Target: 4Fe-4S ferredoxin-type domain-containing protein, from unclassified Lactobacillus: MKLLLDSKRCIACGLCLREHPELFDLDDRGIAHFKKNLTSDSSVEIDSKKAKDLRSTITNCPGKAFRIDR

Starting nanobody, numbered straight along the chain: EVQLVESGGGLVQAGGSLRLSCAASGFTSPPPSMTWYRQAPGKEREWVAAIRLDGTPFYADSVKGRFTISRDNSKNTVYLQMNSLKPEDTAVYYCNVNVRIAKGVFEEYWGQGTQVTVSS

Co-folded model of the target and the binder:
Amino acid sequence: MKLLLDSKRCIACGLCLREHPELFDLDDRGIAHFKKNLTSDSSVEIDSKKAKDLRSTITNCPGKAFRIDR
Amino acid sequence: EVQLVESGGGLVQAGGSLRLSCAASGFTSPPPSMTWYRQAPGKEREWVAAIRLDGTPFYADSVKGRFTISRDNSKNTVYLQMNSLKPEDTAVYYCNVNVRIAKGVFEEYWGQGTQVTVSS
Repeated sequence: MKLLLDSKRCIACGLCLREHPELFDLDDRGIAHFKKNLTSDSSVEIDSKKAKDLRSTITNCPGKAFRIDR
Repeated sequence: EVQLVESGGGLVQAGGSLRLSCAASGFTSPPPSMTWYRQAPGKEREWVAAIRLDGTPFYADSVKGRFTISRDNSKNTVYLQMNSLKPEDTAVYYCNVNVRIAKGVFEEYWGQGTQVTVSS
């Protein structure tokens, strides 16, 4: 399944980086993106175990910038 | 030292207006975003609004059309204009920033909060 990030909805709060530094970086404007070694675009493959670990981060994102696609 | 000072809270009748301010100091550069949260007694803290450095605003659905966020980057101050206030808006309102302190390292700061009370 894919985790998608819509940077236009990101409010630059830093929550996702603080909870999952293995997946996320912030640019100089505080906007979240996936680490470059994981993907070159706005999506990353995750398994069901990782999706469970990410549930609170996705739910608590104020901009609702994350989506999971199967 | 980073400081966030909220002001502008108070008691207002339903349908009234208040304007909150949060002055941020102790930063070497403007925060990438400035954010308002609120917490009513016995409830979880909820996000209200945010504004990016470029002025792009974001609102929770519960406040869209009633609240307006703005910032003055020359003063590192964020404002929340609250119109058409309802008793449900009663809460302590908190200012929050996320600041880059090193490459890839960000730190979160909170103000002390300002009480908003809306009477019917």

Structures and outcomes alike are computed: the effects described are what a structure prediction model expects, and real binding may differ.

## Candidate 1: D54Y + R100Y + F106W

Problem: In the binder's CDR2, D54 has no steady target contact. In CDR3, R100 forms a salt bridge with target D28, and F106 packs on target L26 and G30. Would D54Y + R100Y + F106W be considered an affinity-maturing change?

Solution: No, it is predicted to erode affinity, and by a lot. The model finds no confident placement for this candidate, so its contacts can't be read. One likely factor is that tyrosine lacks the positive charge that R100 offers D28, but the edits came together and none can be blamed alone.

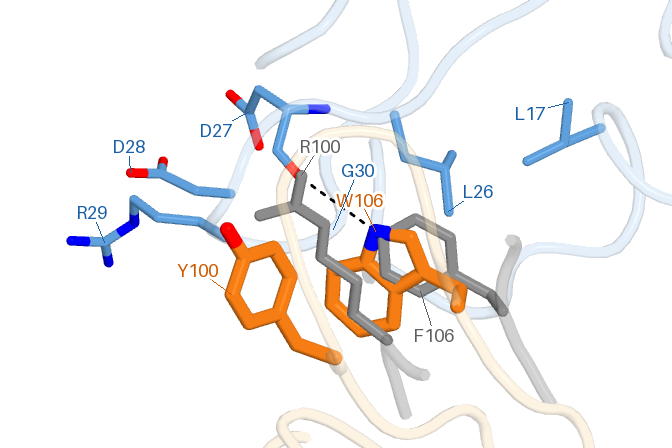
R100Y and F106W near target residues L26, D28, R29 and G30, with the old side chains gray, the new ones orange and the target blue. Only one of the repeated predictions is pictured each time, with dashes for its possible hydrogen bonds; the text goes by what most predictions agree on, which may be fewer bonds.

## Candidate 2: T35Y + R52P + F106H

Problem: T35, in CDR1, only grazes target I11. R52, in CDR2, hydrogen-bonds to the backbone of target C10, and F106 packs on L26 and G30. Tell me what T35Y + R52P + F106H does to affinity for the target.

Solution: It lowers it, by a large predicted margin. Again no pose is trustworthy. Proline cannot make the side-chain hydrogen bond of R52, and histidine is more polar than phenylalanine; either could contribute, and the trio doesn't separate them.

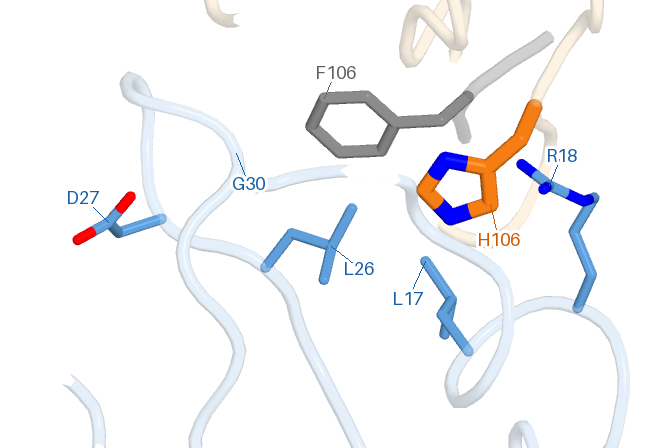
F106H laid onto the earlier design's pose, near target residues L26 and G30.

## Candidate 3: N98L

Problem: N98, in CDR3, hydrogen-bonds to the backbone of target A12 and to target R18, and packs on target C13. Gain, loss or no change from N98L?

Solution: A plain loss, by prediction. The model no longer places the binder with confidence. Here a single edit is isolated, and the likely reason is polarity: leucine's side chain cannot hydrogen-bond at all.

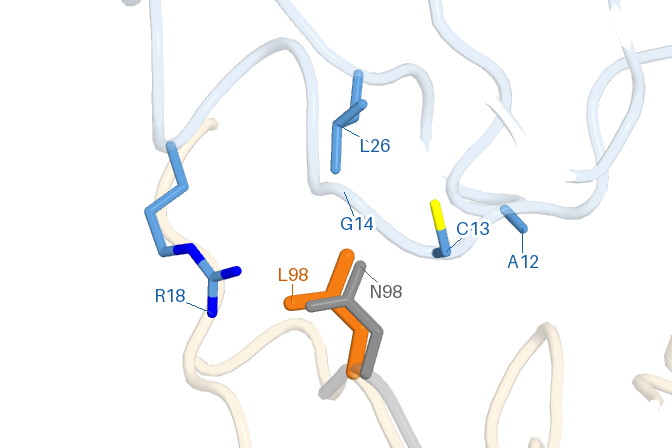
N98L near target residues A12, C13 and R18.

## Candidate 4: A50R + D54N + R100S

Problem: A50, in CDR2, packs on target I11. D54 has no steady contact, and R100 pairs with D28. Is the effect of A50R + D54N + R100S on affinity positive, negative, or null?

Solution: Negative, and strongly so in the prediction. The pose is lost to view once more. Serine is neutral, so D28 would lose its charged partner, while A50R puts a large charged side chain where a small one faced I11. Which matters more is not resolved.

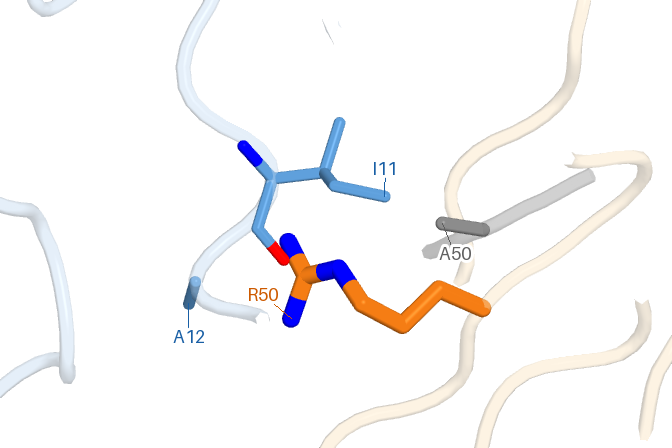
A50R near target residues I11 and A12.

## Candidate 5: S33I + D54R + F58L

Problem: S33, in CDR1, hydrogen-bonds to the backbone of target I11 and A12. F58, in CDR2, packs on target R9 and I11. D54 still has no steady contact. Is S33I + D54R + F58L an upgrade?

Solution: No, a steep downgrade is predicted, without a dependable pose. Isoleucine cannot replace serine's side-chain hydrogen bonds, which may contribute, though three edits share the result.

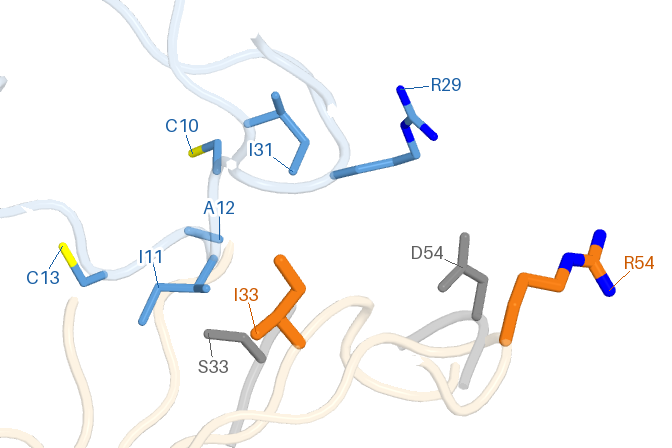
S33I and D54R near target residues C10, I11, A12 and R29.

## Candidate 6: R52K + F106W + E108D

Problem: R52 hydrogen-bonds to the backbone of C10, and F106 packs on L26 and G30. E108, in CDR3, packs on target R18 and forms a salt bridge with it. Does R52K + F106W + E108D weaken binding?

Solution: No, it is predicted to strengthen it, plainly, and this becomes the working design. The pose shifts. K52 now packs on I11, W106 covers L26, G30 and also R29, and D108 keeps the salt bridge with R18. The larger aromatic ring may help by covering more of the target, but the credit is shared among the edits.

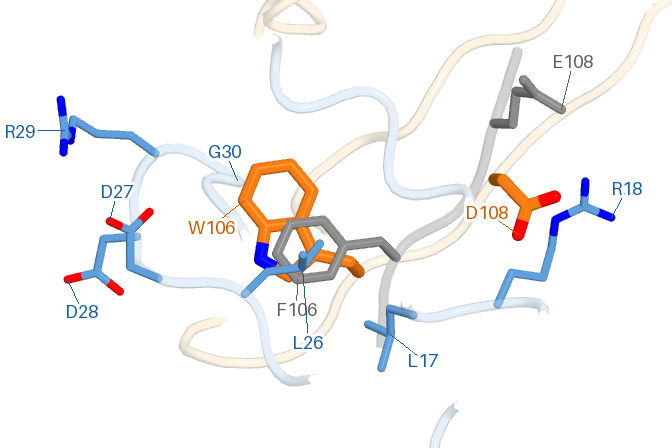
F106W and E108D near target residues R18, L26, R29 and G30.

## Candidate 7: P32E + T35N + D108I

Problem: In the new working design P32, in CDR1, packs on target A12, T35 grazes I11 and C13, and D108 packs on and pairs with R18. Would P32E + T35N + D108I be considered an affinity-maturing change?

Solution: No, it is expected to erode affinity, plainly. E32 only brushes A12 and R29, and N35 makes light contact with I11, C13 and P62. I108 packs on G14, L15 and R18, but a neutral side chain leaves R18 without its salt bridge, a probable cost among three edits.

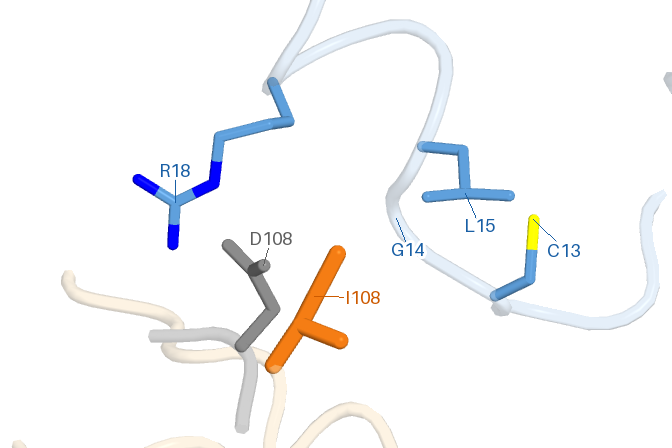
D108I near target residues G14, L15 and R18.

## Candidate 8: T35V

Problem: T35 makes only light contact with I11 and C13. Tell me what T35V does to affinity for the target.

Solution: It raises it, plainly, in the prediction, and the candidate becomes the working design. V35 still touches lightly, now reaching P62 as well as I11 and C13. Valine is less polar than threonine, which plausibly suits nonpolar neighbors such as I11 and P62, though the change in contacts is small.

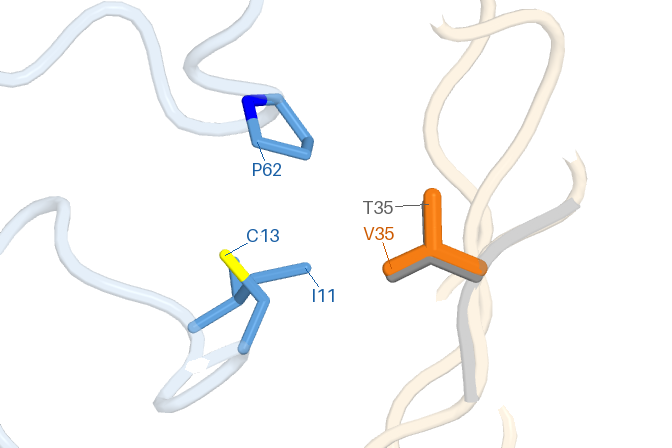
T35V near target residues I11, C13 and P62.

## Candidate 9: R100I

Problem: R100 packs on D28 and forms a salt bridge with it. Gain, loss or no change from R100I?

Solution: Loss, and a large one by prediction. I100 has no steady contact with the target. With this edit isolated, the inference is clearer: D28 is negatively charged, and isoleucine has no charge to answer it.

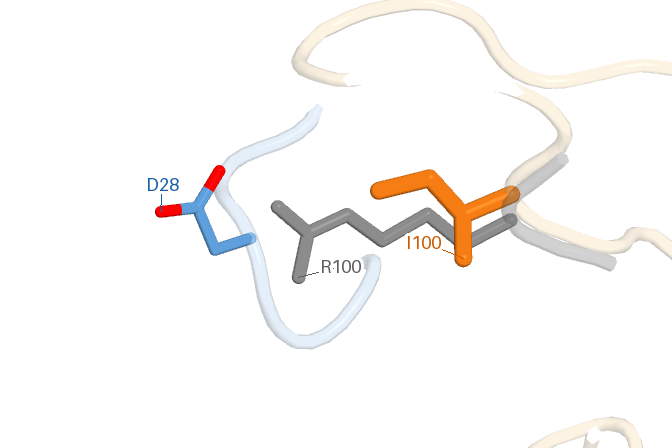
R100I near target residue D28.

## Candidate 10: A50L + N98T + R100L

Problem: A50 now packs on target P62, N98 packs on C13 and G14, and R100 pairs with D28. Is the effect of A50L + N98T + R100L on affinity positive, negative, or null?

Solution: Negative, by a wide predicted margin, with no pose to rely on. Leucine at 100 is another neutral side chain opposite D28, a likely contributor, but the other two edits may also weigh in.

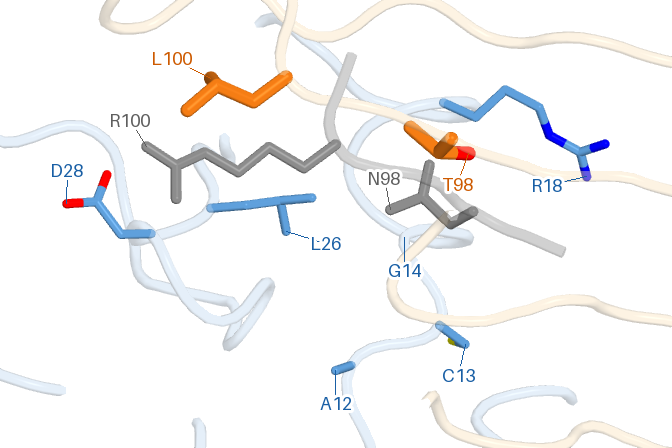
N98T and R100L near target residues C13, G14 and D28.

## Candidate 11: W106F

Problem: W106 packs on L26, R29 and G30. Is W106F an upgrade?

Solution: No, the model expects a large downgrade. F106 still packs on L26 and G30 but loses R29, and the binder's R45 comes near target R18, like charge facing like. Phenylalanine is aromatic too, so the smaller ring's reduced coverage is the probable reason.

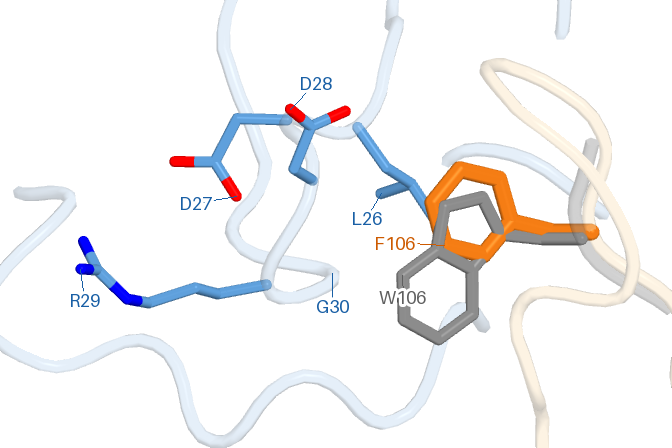
W106F near target residues L26, R29 and G30.

## Candidate 12: N98Y

Problem: N98 packs on C13 and G14. Does N98Y weaken binding?

Solution: Yes, it does, heavily, in the prediction. Yet Y98 packs on C13, G14, R18 and L26, S33 hydrogen-bonds to the backbone of A12, and W110 packs on R18. D108 stops packing on R18. The contacts don't really explain so large a drop; tyrosine's bulk may strain the surroundings.

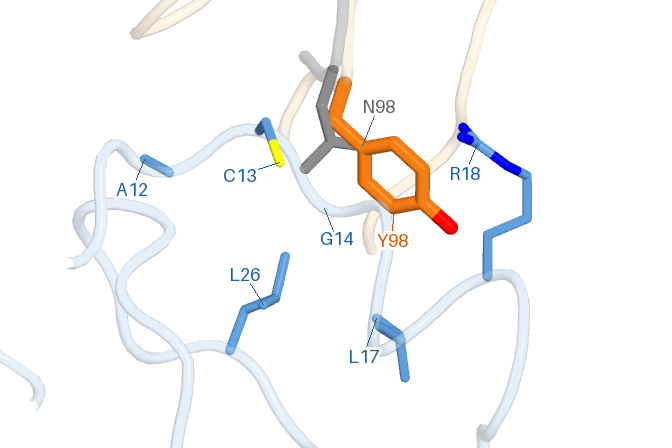
N98Y near target residues C13, G14, R18 and L26.

## Candidate 13: W106V

Problem: W106 covers L26, R29 and G30. Would W106V be considered an affinity-maturing change?

Solution: No, it is predicted to erode affinity severely, and no confident pose remains. Valine is nonpolar but much smaller and has no aromatic ring, so it probably cannot cover the same surface.

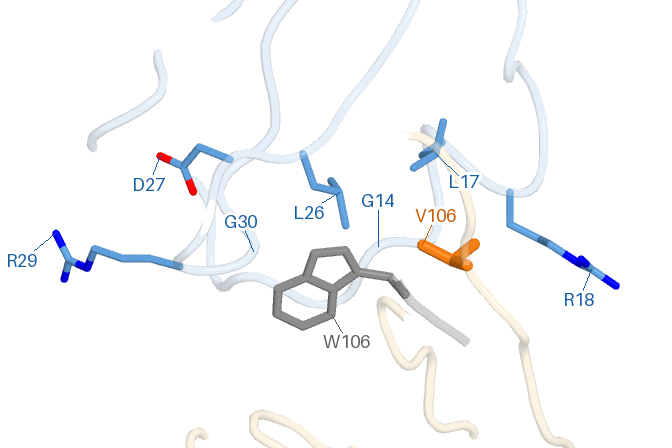
W106V near target residues L26, R29 and G30.

## Candidate 14: S33A + F58L + R100K

Problem: S33 packs on I11 and hydrogen-bonds to its backbone. F58 packs on I11, and R100 packs on and pairs with D28. Tell me what S33A + F58L + R100K does to affinity for the target.

Solution: It leaves it about unchanged, by prediction, and the working design stays as it was. A33 only grazes I11, but L58 still packs there, and K100 keeps the salt bridge with D28 and hydrogen-bonds to its backbone. Retained positive charge at 100 likely helps this trio hold level.

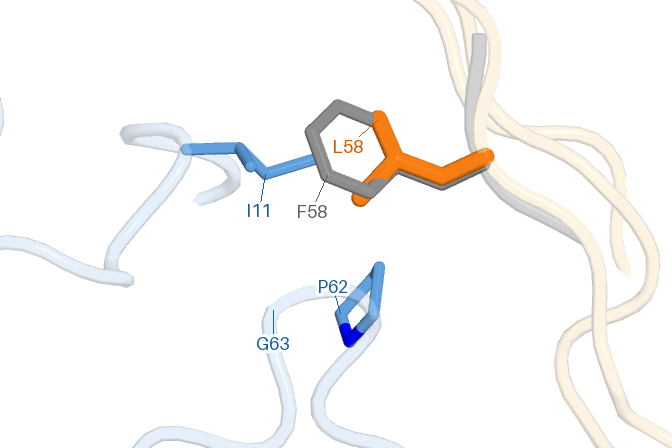
F58L near target residue I11.

## Candidate 15: V35I + N98S + R100E

Problem: V35 lightly touches I11, C13 and P62, N98 packs on C13 and G14, and R100 pairs with D28. Gain, loss or no change from V35I + N98S + R100E?

Solution: A large loss is predicted, and the pose is unreliable. Glutamate sets negative charge against negative D28, the most obvious suspect, though the others are not cleared.

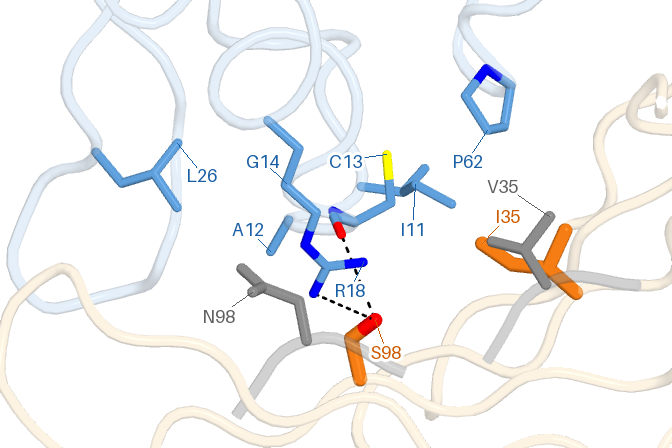
V35I and N98S near target residues I11, C13, G14 and P62.

## Candidate 16: S33G + N96V + W106D

Problem: S33 packs on I11 and hydrogen-bonds to its backbone, N96, in CDR3, hydrogen-bonds to R18, and W106 covers L26, R29 and G30. Is the effect of S33G + N96V + W106D on affinity positive, negative, or null?

Solution: Negative, and far so in the prediction, with no clear pose. Aspartate is small and charged, a poor substitute for a broad aromatic ring beside L26. Valine also cannot hydrogen-bond to R18 through its side chain, so the blame stays shared.

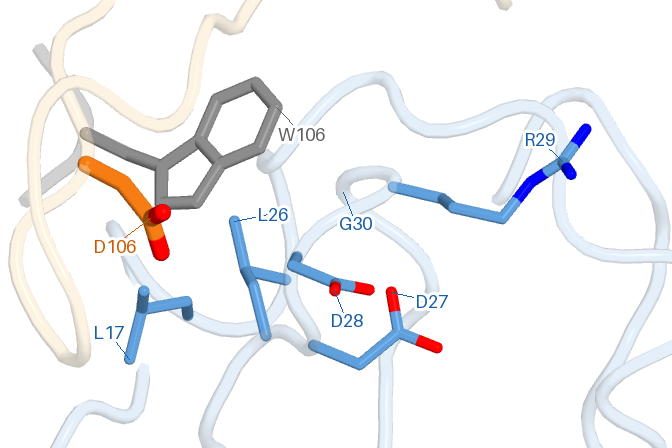
W106D near target residues L26, R29 and G30.

## Candidate 17: K52R + W106F + D108E

Problem: K52 packs on I11, W106 covers L26, R29 and G30, and D108 pairs with R18. Is K52R + W106F + D108E an upgrade?

Solution: No, a large downgrade is predicted. R52 hydrogen-bonds to the backbone of S7, K8 and C10 and packs on I31, and E108 keeps its salt bridge with R18. F106, however, packs on L17 and L26 only, and the salt bridge between binder D61 and target K64 disappears. The smaller ring again is a likely part of the cost.

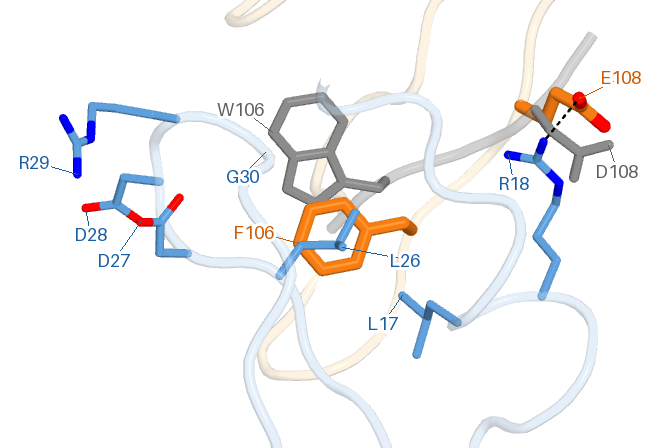
W106F and D108E near target residues L17, R18 and L26.

## Candidate 18: V35G

Problem: V35 touches I11, C13 and P62 lightly. Does V35G weaken binding?

Solution: Yes, it does, by a large predicted margin. G35 has no steady contact and the pose shifts: P32 packs on R29, W47 on I11, and K52 hydrogen-bonds to the backbone of C10, while S33 leaves I11 and W47 leaves N60. Glycine has no side chain to fill valine's place, the probable trigger.

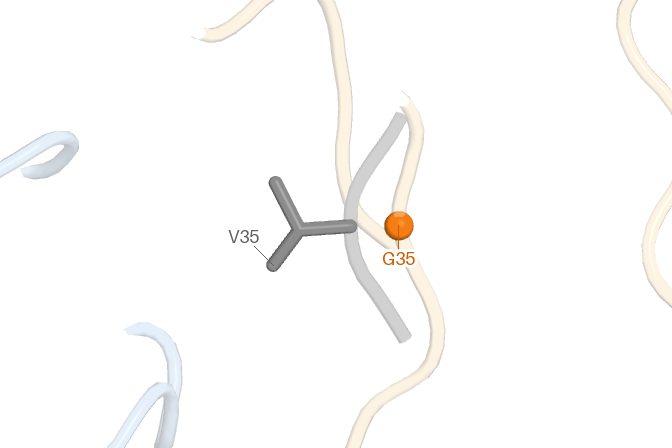
V35G, with the old binder laid onto the new pose and no target residue close enough to be drawn.

## What this target wants

The overall best is the working design that T35V produced. It differs from the start by T35V + R52K + F106W + E108D and is predicted to bind far better.

Final design: EVQLVESGGGLVQAGGSLRLSCAASGFTSPPPSMVWYRQAPGKEREWVAAIKLDGTPFYADSVKGRFTISRDNSKNTVYLQMNSLKPEDTAVYYCNVNVRIAKGVWEDYWGQGTQVTVSS

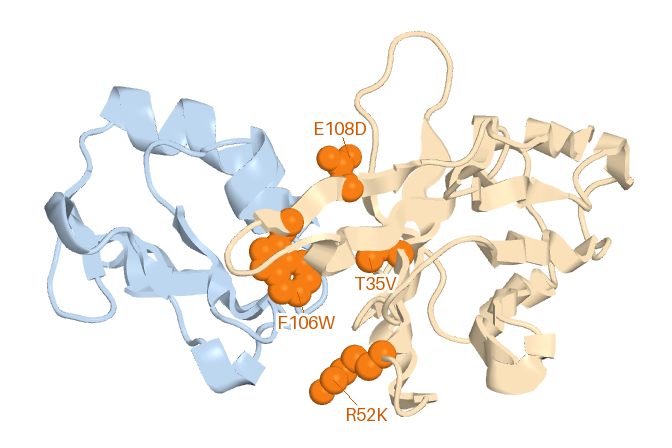
The whole final complex, target pale blue and binder pale orange, with the side chains that differ from the start as orange spheres.

The predictions favor a positive charge at 100, facing D28. Arginine serves, and lysine holds level in company; isoleucine alone costs a lot, and every other neutral or negative choice falls within a group.

At 106 they favor tryptophan over L26, R29 and G30. Phenylalanine and valine each fall far behind on their own, so neither aromaticity nor a nonpolar side chain is enough by itself.

At 108 an acid suits R18. Aspartate and glutamate both form the salt bridge, and their ranking is never isolated. Isoleucine loses it, in a group that does worse.

Keep asparagine at 98: leucine and tyrosine each hurt alone, and tyrosine shows that more contacts need not mean better predicted binding. At 35, valine beats threonine and glycine is to be avoided; larger side chains there are tested only in groups.

Other positions carry more doubt. Lysine at 52 belongs to the best design, but its own share is unknown. Alanine at 33 and leucine at 58 look tolerable together with lysine at 100. Larger side chains at 50 appear only in groups that fail, so keeping alanine is the cautious choice.